This site on the ribosomal processing cysteine protease Prp of Bacillota poses a mixed chemical problem. Its helices place aliphatic side chains among charged ones, and a neighbouring loop exposes backbone groups. A binder must cover the nonpolar surface while replacing the hydrogen bonds that polar groups make with water.

Target: MIDITVMDGDKGYKSLKCAGHADYDEYGKDVVCSAVSMLVINTVNGIEKLTDTVLKVTNSNSKDGMLEVVFPNETGKDATLLIDSMILGIKNVIKQYGDGFVSLKIV

Starting nanobody: QVQLVESGGGLVQAGGSLRLSCAASGIGFRYYSMAWYRQDPGKQRALVARITSDGSTDYDDSVKGRFTISRDNAKNTVHLQMNSLKPEDTAVYYCNADREVLDADYWGQGTQVTVSS

The two are predicted to dock like this:
């Protein structure tokens, strides 16, 4: 199970956490893990390189499938759009492969 | 915790005015579509006015020219200025916050507006 948690604030998102790995036998396991990893990593990189939103990586461990990012000043308009695009992509992965492999929670 | 708190309802004579306010917390307010709905006894809630995150507005035909929806993203508030009130405007009015990408749809507890002849 890959657990994705996005924390909402008063001005934008406060944090993004991605933890775990998909327990999908054989070939499908690699596809789900790869799709989710690319969505999350590309979004975090895009926020850092393409927006003025300040971010801090508070946990990163590729072996454990852990990435935790905080936005001390919350996300601005452009970074919020990038996270919304990531959420749309993750919802599409859940729709295609079922809700047993990926969990998305907005808190 | 997400909270939407309405204020400004009450009793007013026909032809008068009220200003409804809704204060939001626990949501990235500027990114939400905000709306006012009304509910008559035994009926479903009906849209009165909506304001999108980019400021575009939409009104029910019965209130166009009399009601104005506005938002203050710095204060996380949405307002409904209700002018030229009629007895037919009597209802419970609800604040709504909606954001499709999050499947988020939040409601206030409602405020009573009563317009007397």
């Amino acid at each position: 199970m890959i657990d994705i948690t996005v924390m909402d604030g008063d001005k934008g998102y406060k944090s993004l956490k991605c933890a775990g790995h998909a327990d999908y036998d054989e070939y499908g396991k690699d596809v789900v893990c790869s799709a989710v990893s690319m969505l999350v990593i590309n979004t975090v990189n895009g926020i850092e390189k393409l927006t003025d939103t300040v971010l801090k990586v508070t946990n990163s461990n590729s072996k454990d499938g852990m990435l935790e990012v905080v936005f001390p000043n919350e996300t601005g308009k452009d970074a919020t759009l990038l996270i919304d695009s990531m959420i749309l992509g993750i919802k599409n992965v859940i729709k295609q492969y079922g809700d047993g492999f990926v969990s998305l929670k907005i808190v | 915790q997400v909270q939407l708190v309405e204020s400004g309802g009450g009793l007013v004579q026909a032809g008068g005015s009220l200003r409804l306010s809704c204060a939001a917390s626990g949501i990235g307010f500027r990114y939400y579509s905000m709306a006012w709905y009304r509910q008559d006894p035994g009926k479903q809630r009906a849209l009165v006015a909506r304001i999108t995150s980019d400021g575009s507005t939409d009104y029910d035909d019965s209130v166009k020219g009399r009601f104005t929806i506005s938002r203050d993203n710095a204060k996380n508030t949405v307002h409904l200025q209700m002018n030229s009130l009629k007895p037919e405007d009597t209802a419970v009015y609800y604040c709504n916050a909606d954001r499709e990408v999050l499947d988020a749809d939040y409601w206030g507890q409602g405020t009573q507006v009563t317009v007397s002849s």

Numbering is sequential along each chain, not by an antibody scheme. Initially, the binder's CDR1 lies along target residues Asp8 to Asp10 and reaches Lys77 and Thr80, while CDR3 spans target Tyr13, Asp84, Ile87, Lys91 and Ile106. Each mutant is built from, and compared with, the best design so far, the incumbent. All structures and outcomes are computed predictions, not laboratory measurements.

## Mutant 1

The binder is altered by R30Q, Y31F and V101I. Its predicted grip tightens. In CDR1, Gln30 hydrogen-bonds to the backbone of target Lys11, a residue Arg30 only grazed. Phe31 gives up tyrosine's hydrogen bond to the target Lys77 backbone but still rests against Lys77 and Thr80. In CDR3, Ile101 keeps valine's contact with target Asp84 and backbone hydrogen bond to Lys91, and also reaches Ile87 and Leu88. Greater nonpolar burial plausibly helps, though no substitution is isolated. All three carry forward.

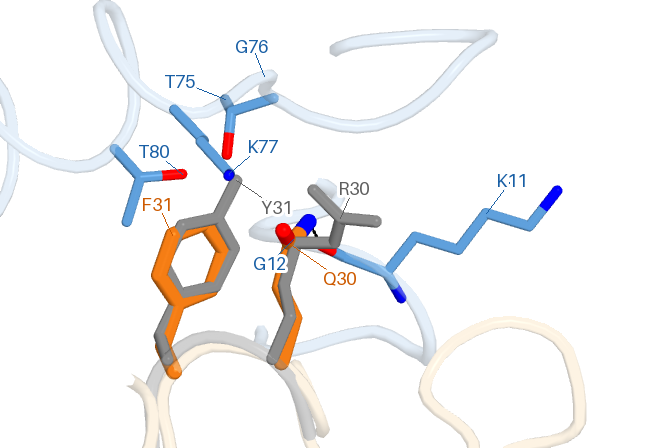
Y31F and R30Q near target Lys11, Lys77 and Thr80, with old side chains gray, new ones orange and target residues blue. Dashes in these pictures mark polar contacts in a single prediction; the text follows the consensus of the predictions, so the two can differ.

## Mutant 2

For G28Y, R99Y, I101F and L102R, the computed binding verdict is much worse. No reliable pose emerges. Tyrosine cannot reproduce Arg99's salt bridge to target Asp84, and Arg102 puts charge where leucine covered target Tyr13 and Ile106; either could be costly.

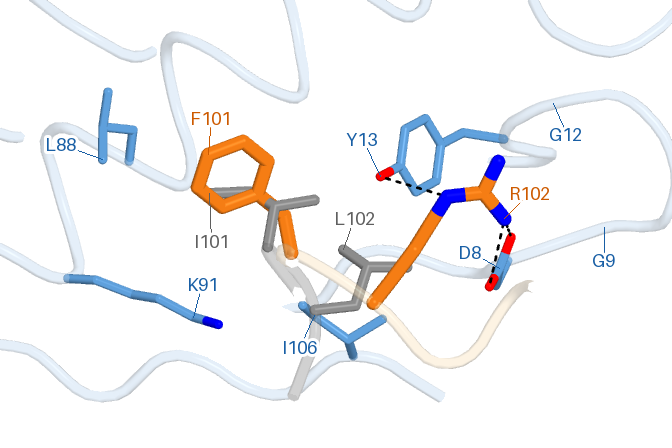
I101F and L102R near target Tyr13, Leu88, Lys91 and Ile106.

## Mutant 3

G28Y, L102G and D103E are flagged for a possible large loss of predicted affinity. The binder's placement is uncertain. Gly102 removes a nonpolar side chain, and Tyr28 may crowd the site where glycine's backbone bonded to target Asp8 and Gly9.

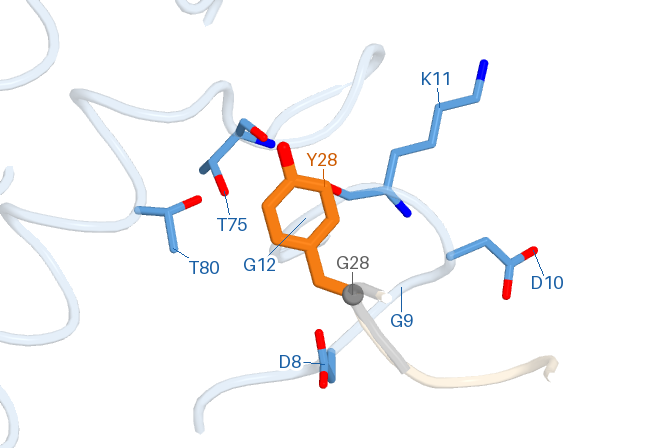
G28Y, overlaid on the incumbent's pose, near target Asp8 to Gly12.

## Mutant 4

Consider G28R, F31N, I101E and L102D, which together greatly weaken modelled binding. No dependable complex results. Nonpolar contact residues turn polar or charged, and Glu101 could be repelled by target Asp84.

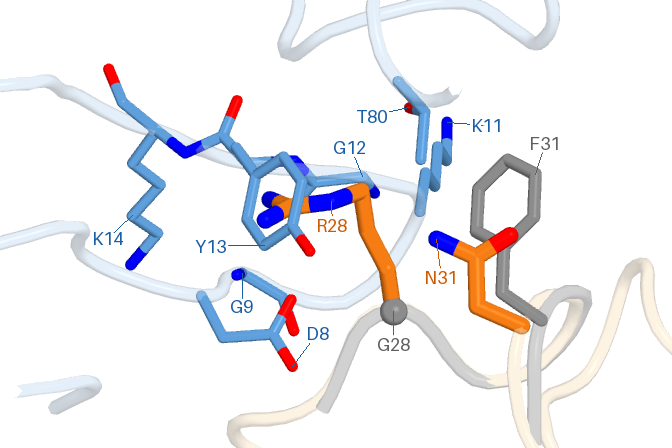
G28R and F31N, overlaid on the incumbent's pose, near target Asp8, Gly9, Lys11 and Thr80.

## Mutant 5

In the screen, G28D, Y32W, R99Y and I101F are predicted to weaken binding sharply. The pose is unresolved. Trp32 lacks the hydroxyl that presumably bonded to target Asp8, Asp28 brings like charge near that residue, and Arg99 is again lost.

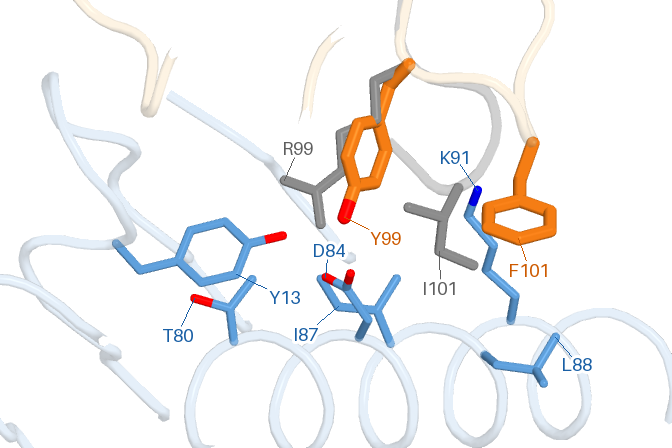
I101F and R99Y, overlaid on the incumbent's pose, near target Tyr13, Asp84 and Ile87.

## Mutant 6

The binder is altered by G28A and L102I. Its predicted grip tightens. Ala28 keeps the backbone pairing with target Gly9 and gains contact with Lys11, but loses the bond to Asp8. Binder Gly26 and Ile27 also lose their backbone bonds to target Asp10 and Gly9, respectively. Ile102 covers target Tyr13 and Ile106, as leucine did. The added packing or a stiffer loop may outweigh the lost hydrogen bonds. Both substitutions carry forward.

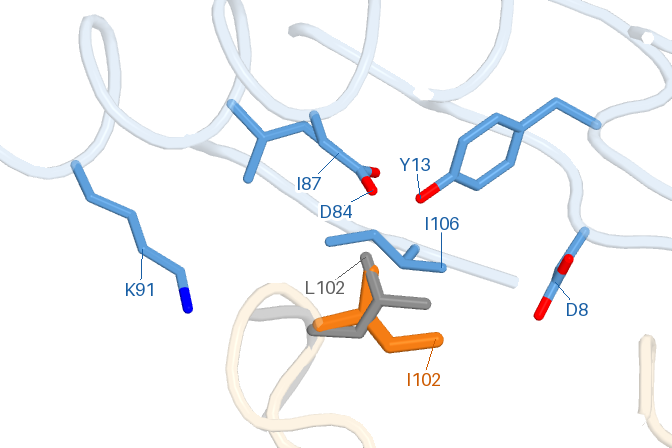
L102I near target Tyr13, Ile87 and Ile106.

## Mutant 7

For F29Q and I101T, the computed binding verdict is much worse. No pose is trustworthy. Threonine is smaller and more polar than Ile101, probably a poor match for target Ile87 and Leu88. Phe29 only brushed target Asp10, but may support CDR1 internally.

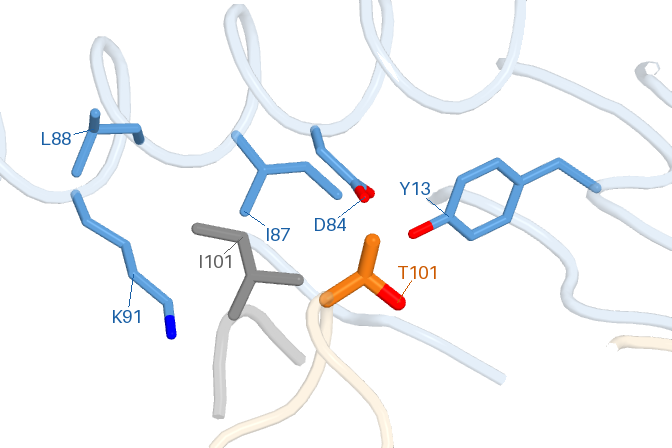
I101T, overlaid on the incumbent's pose, near target Asp84, Ile87 and Leu88.

## Mutant 8

I27L, D54Q, D58T and D105N are flagged for a possible gain in predicted affinity. Leu27, like isoleucine, only skims target Gly9 and Asp10. Binder positions 54 and 58 in CDR2 and 105 in CDR3 make no persistent target contact before or after. The contacts do not explain the gain, although shedding negative charge might contribute. All four carry forward.

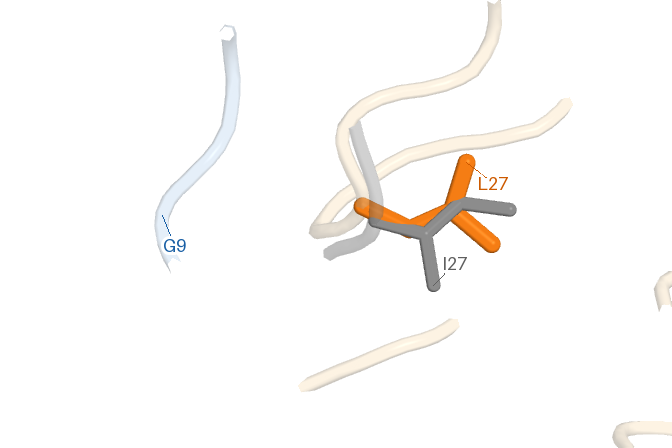
I27L near target Gly9.

## Mutant 9

Consider A28Y, F29K and I101K, which greatly weaken modelled binding. The binder cannot be placed reliably. Tyr28 may be too bulky beside target Gly9 and Lys11, and Lys101 brings charge to the patch formed by target Ile87 and Leu88.

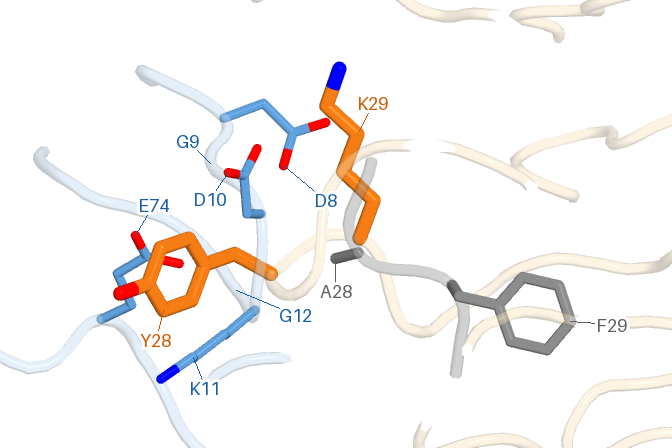
A28Y and F29K, overlaid on the incumbent's pose, near target Asp8 to Gly12.

## Mutant 10

G26M, L27F and I102L are predicted to weaken binding sharply. The pose shifts. Phe27 now lies against target Asp10 to Gly12, Gly76, Lys77 and Thr80, while Met26 has no lasting contact. Binder Gln30 gains target Lys77, but Phe31 loses it, Ala28 loses Lys11, and Leu102 covers Ile106 without Tyr13. Since earlier incumbents carried Leu102, the CDR1 substitutions are likelier causes: new packing apparently displaces more useful contacts.

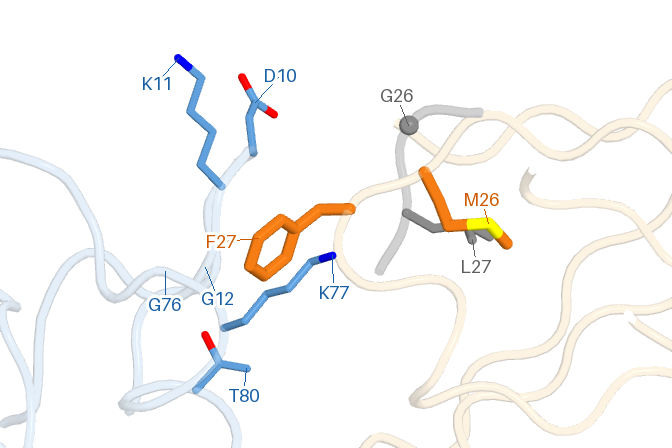
L27F and G26M, with the old binder overlaid on the new pose, near target Asp10 to Gly12, Lys77 and Thr80.

## Mutant 11

The binder is altered by G26H, L27K, A28E and F31Y. Its predicted grip loosens greatly. His26 settles against target Asp10, which Lys27 only grazes. Glu28 still touches target Lys11, but its backbone pairs with Asp10 instead of Gly9. Tyr31 keeps target Thr80 and loses Lys77. CDR1 appears to slip out of register.

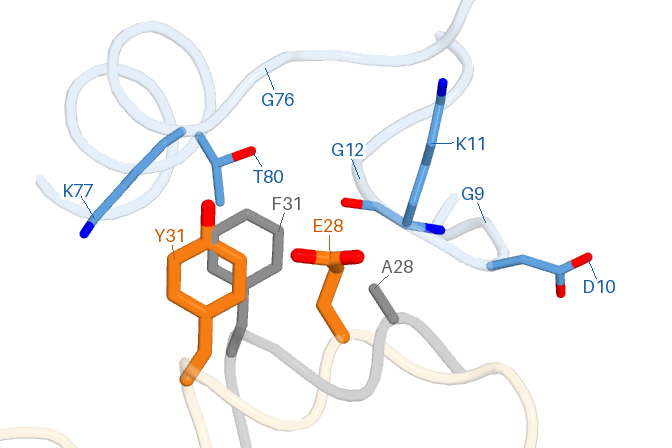
F31Y and A28E near target Gly9 to Lys11, Lys77 and Thr80.

## Mutant 12

For L27F, I101P and D103L, the computed binding verdict is much worse. No credible pose remains. Proline may distort the CDR3 backbone where it bonded to target Lys91, and leucine cannot replace Asp103's salt bridge to that lysine.

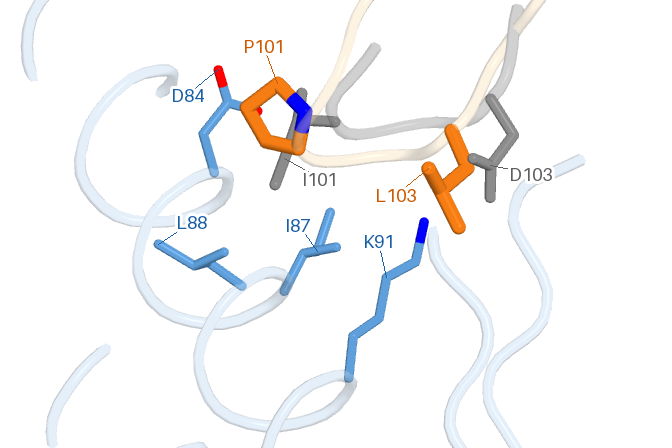
I101P and D103L near target Asp84, Leu88 and Lys91.

## Mutant 13

F29L, I101V, I102M and D103E are flagged for a possible large loss of predicted affinity. The pose is uncertain despite conservative chemistry. Val101, which the starting design accommodated, probably forfeits target Ile87 and Leu88. The longer Met102 and Glu103 may fit less precisely.

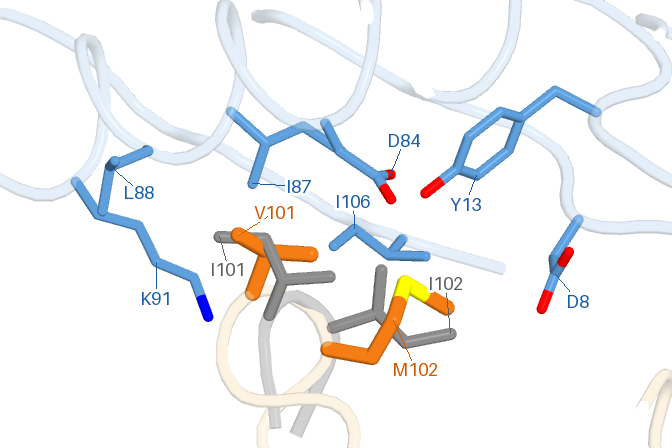
I101V and I102M near target Tyr13, Ile87, Leu88 and Ile106.

## Mutant 14

Consider A28V, F31L and R99N, which greatly weaken modelled binding. No convincing complex forms. Asn99 lacks the charge and reach with which arginine engaged target Asp84 and Tyr13. Branching at binder position 28 and loss of the ring at 31 may also matter.

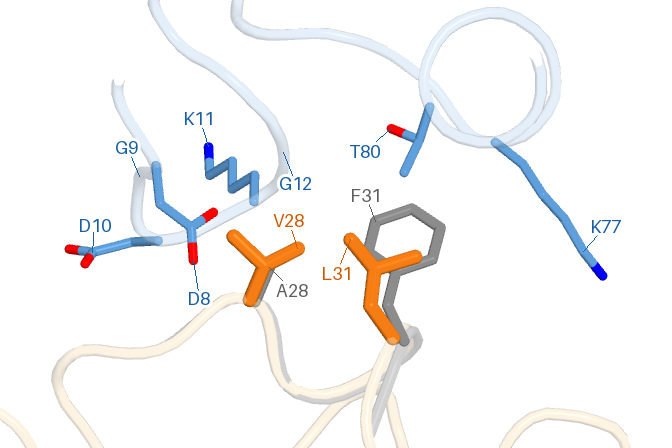
F31L and A28V, overlaid on the incumbent's pose, near target Gly9, Lys11, Lys77 and Thr80.

## Mutant 15

A28T, E100I, I101L and D103L are predicted to weaken binding sharply. The pose is undetermined. Target Lys91 loses its salt-bridge partner, Asp103, and the marginal contact from Glu100, which may leave its charge uncompensated.

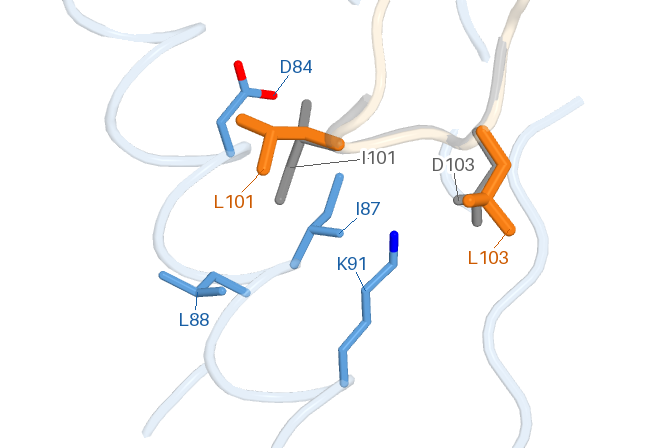
I101L and D103L, overlaid on the incumbent's pose, near target Ile87, Leu88 and Lys91.

## Mutant 16

The binder is altered by F31I and I102F. Its predicted grip loosens greatly. No pose is dependable. Both positions stay hydrophobic, suggesting that shape matters: Ile31 offers target Lys77 and Thr80 no flat ring, and Phe102 may crowd target Tyr13 and Ile106.

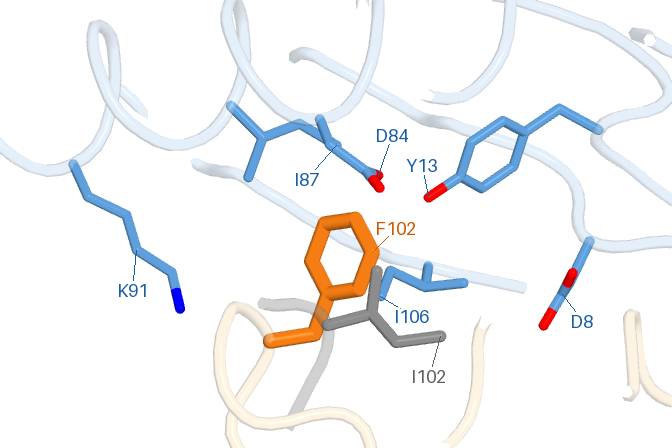
I102F near target Tyr13, Ile87 and Ile106.

## Mutant 17

For G26M, Q30R, F31W and D103L, the computed binding verdict is much worse. Placement is again unreliable. Arg30 merely restores a starting residue, so the bulk of Trp31 or the lost salt bridge to target Lys91 seems a likelier cause.

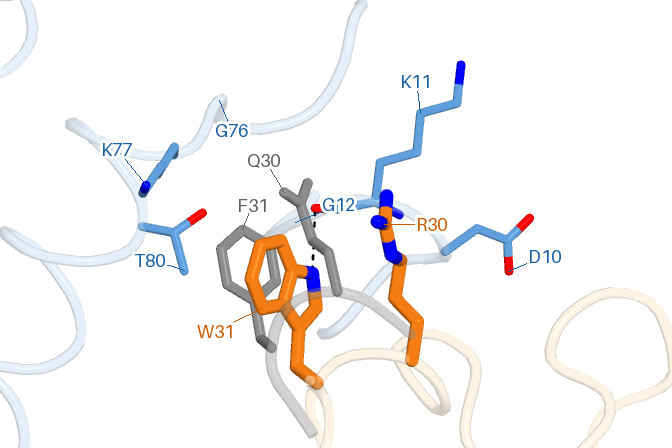
F31W and Q30R near target Lys11, Lys77 and Thr80.

## What the predictions favor

Mutant 8 is the best design overall, carrying I27L, G28A, R30Q, Y31F, D54Q, D58T, V101I, L102I and D105N. It is predicted to bind far better than the start, with moderate confidence in its interface.

Final nanobody: QVQLVESGGGLVQAGGSLRLSCAASGLAFQFYSMAWYRQDPGKQRALVARITSQGSTTYDDSVKGRFTISRDNAKNTVHLQMNSLKPEDTAVYYCNADREIIDANYWGQGTQVTVSS

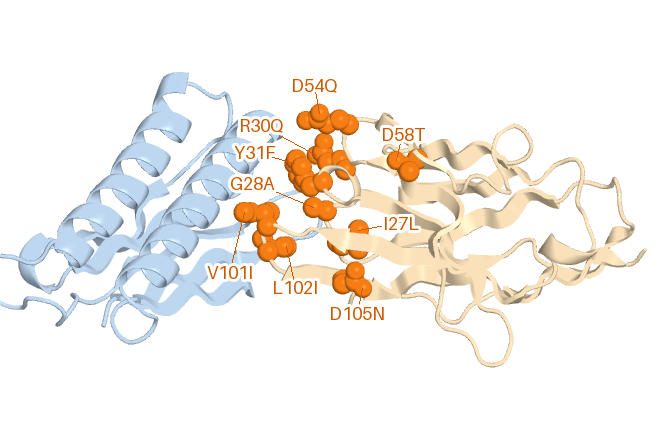
The final complex, with the target pale blue, the binder pale orange and side chains that differ from the start as orange spheres.

Because substitutions always come in groups, individual preferences are inferred. In CDR1, the predictions favor a small residue at binder position 28, whose backbone pairs with target Gly9, and phenylalanine at 31 against target Lys77 and Thr80. In CDR3, they favor isoleucine at 101 against target Asp84, Ile87 and Leu88, and isoleucine or leucine at 102 against target Tyr13 and Ile106. Complementary charges flank this nonpolar pair: binder Arg99 engages target Asp84 and Tyr13, and binder Asp103 meets target Lys91.

The predictions argue against anything larger than alanine at 28, bulky additions at 26 and 27, replacing Phe29, polar, charged or aromatic side chains at 101 and 102, and disturbing either salt bridge.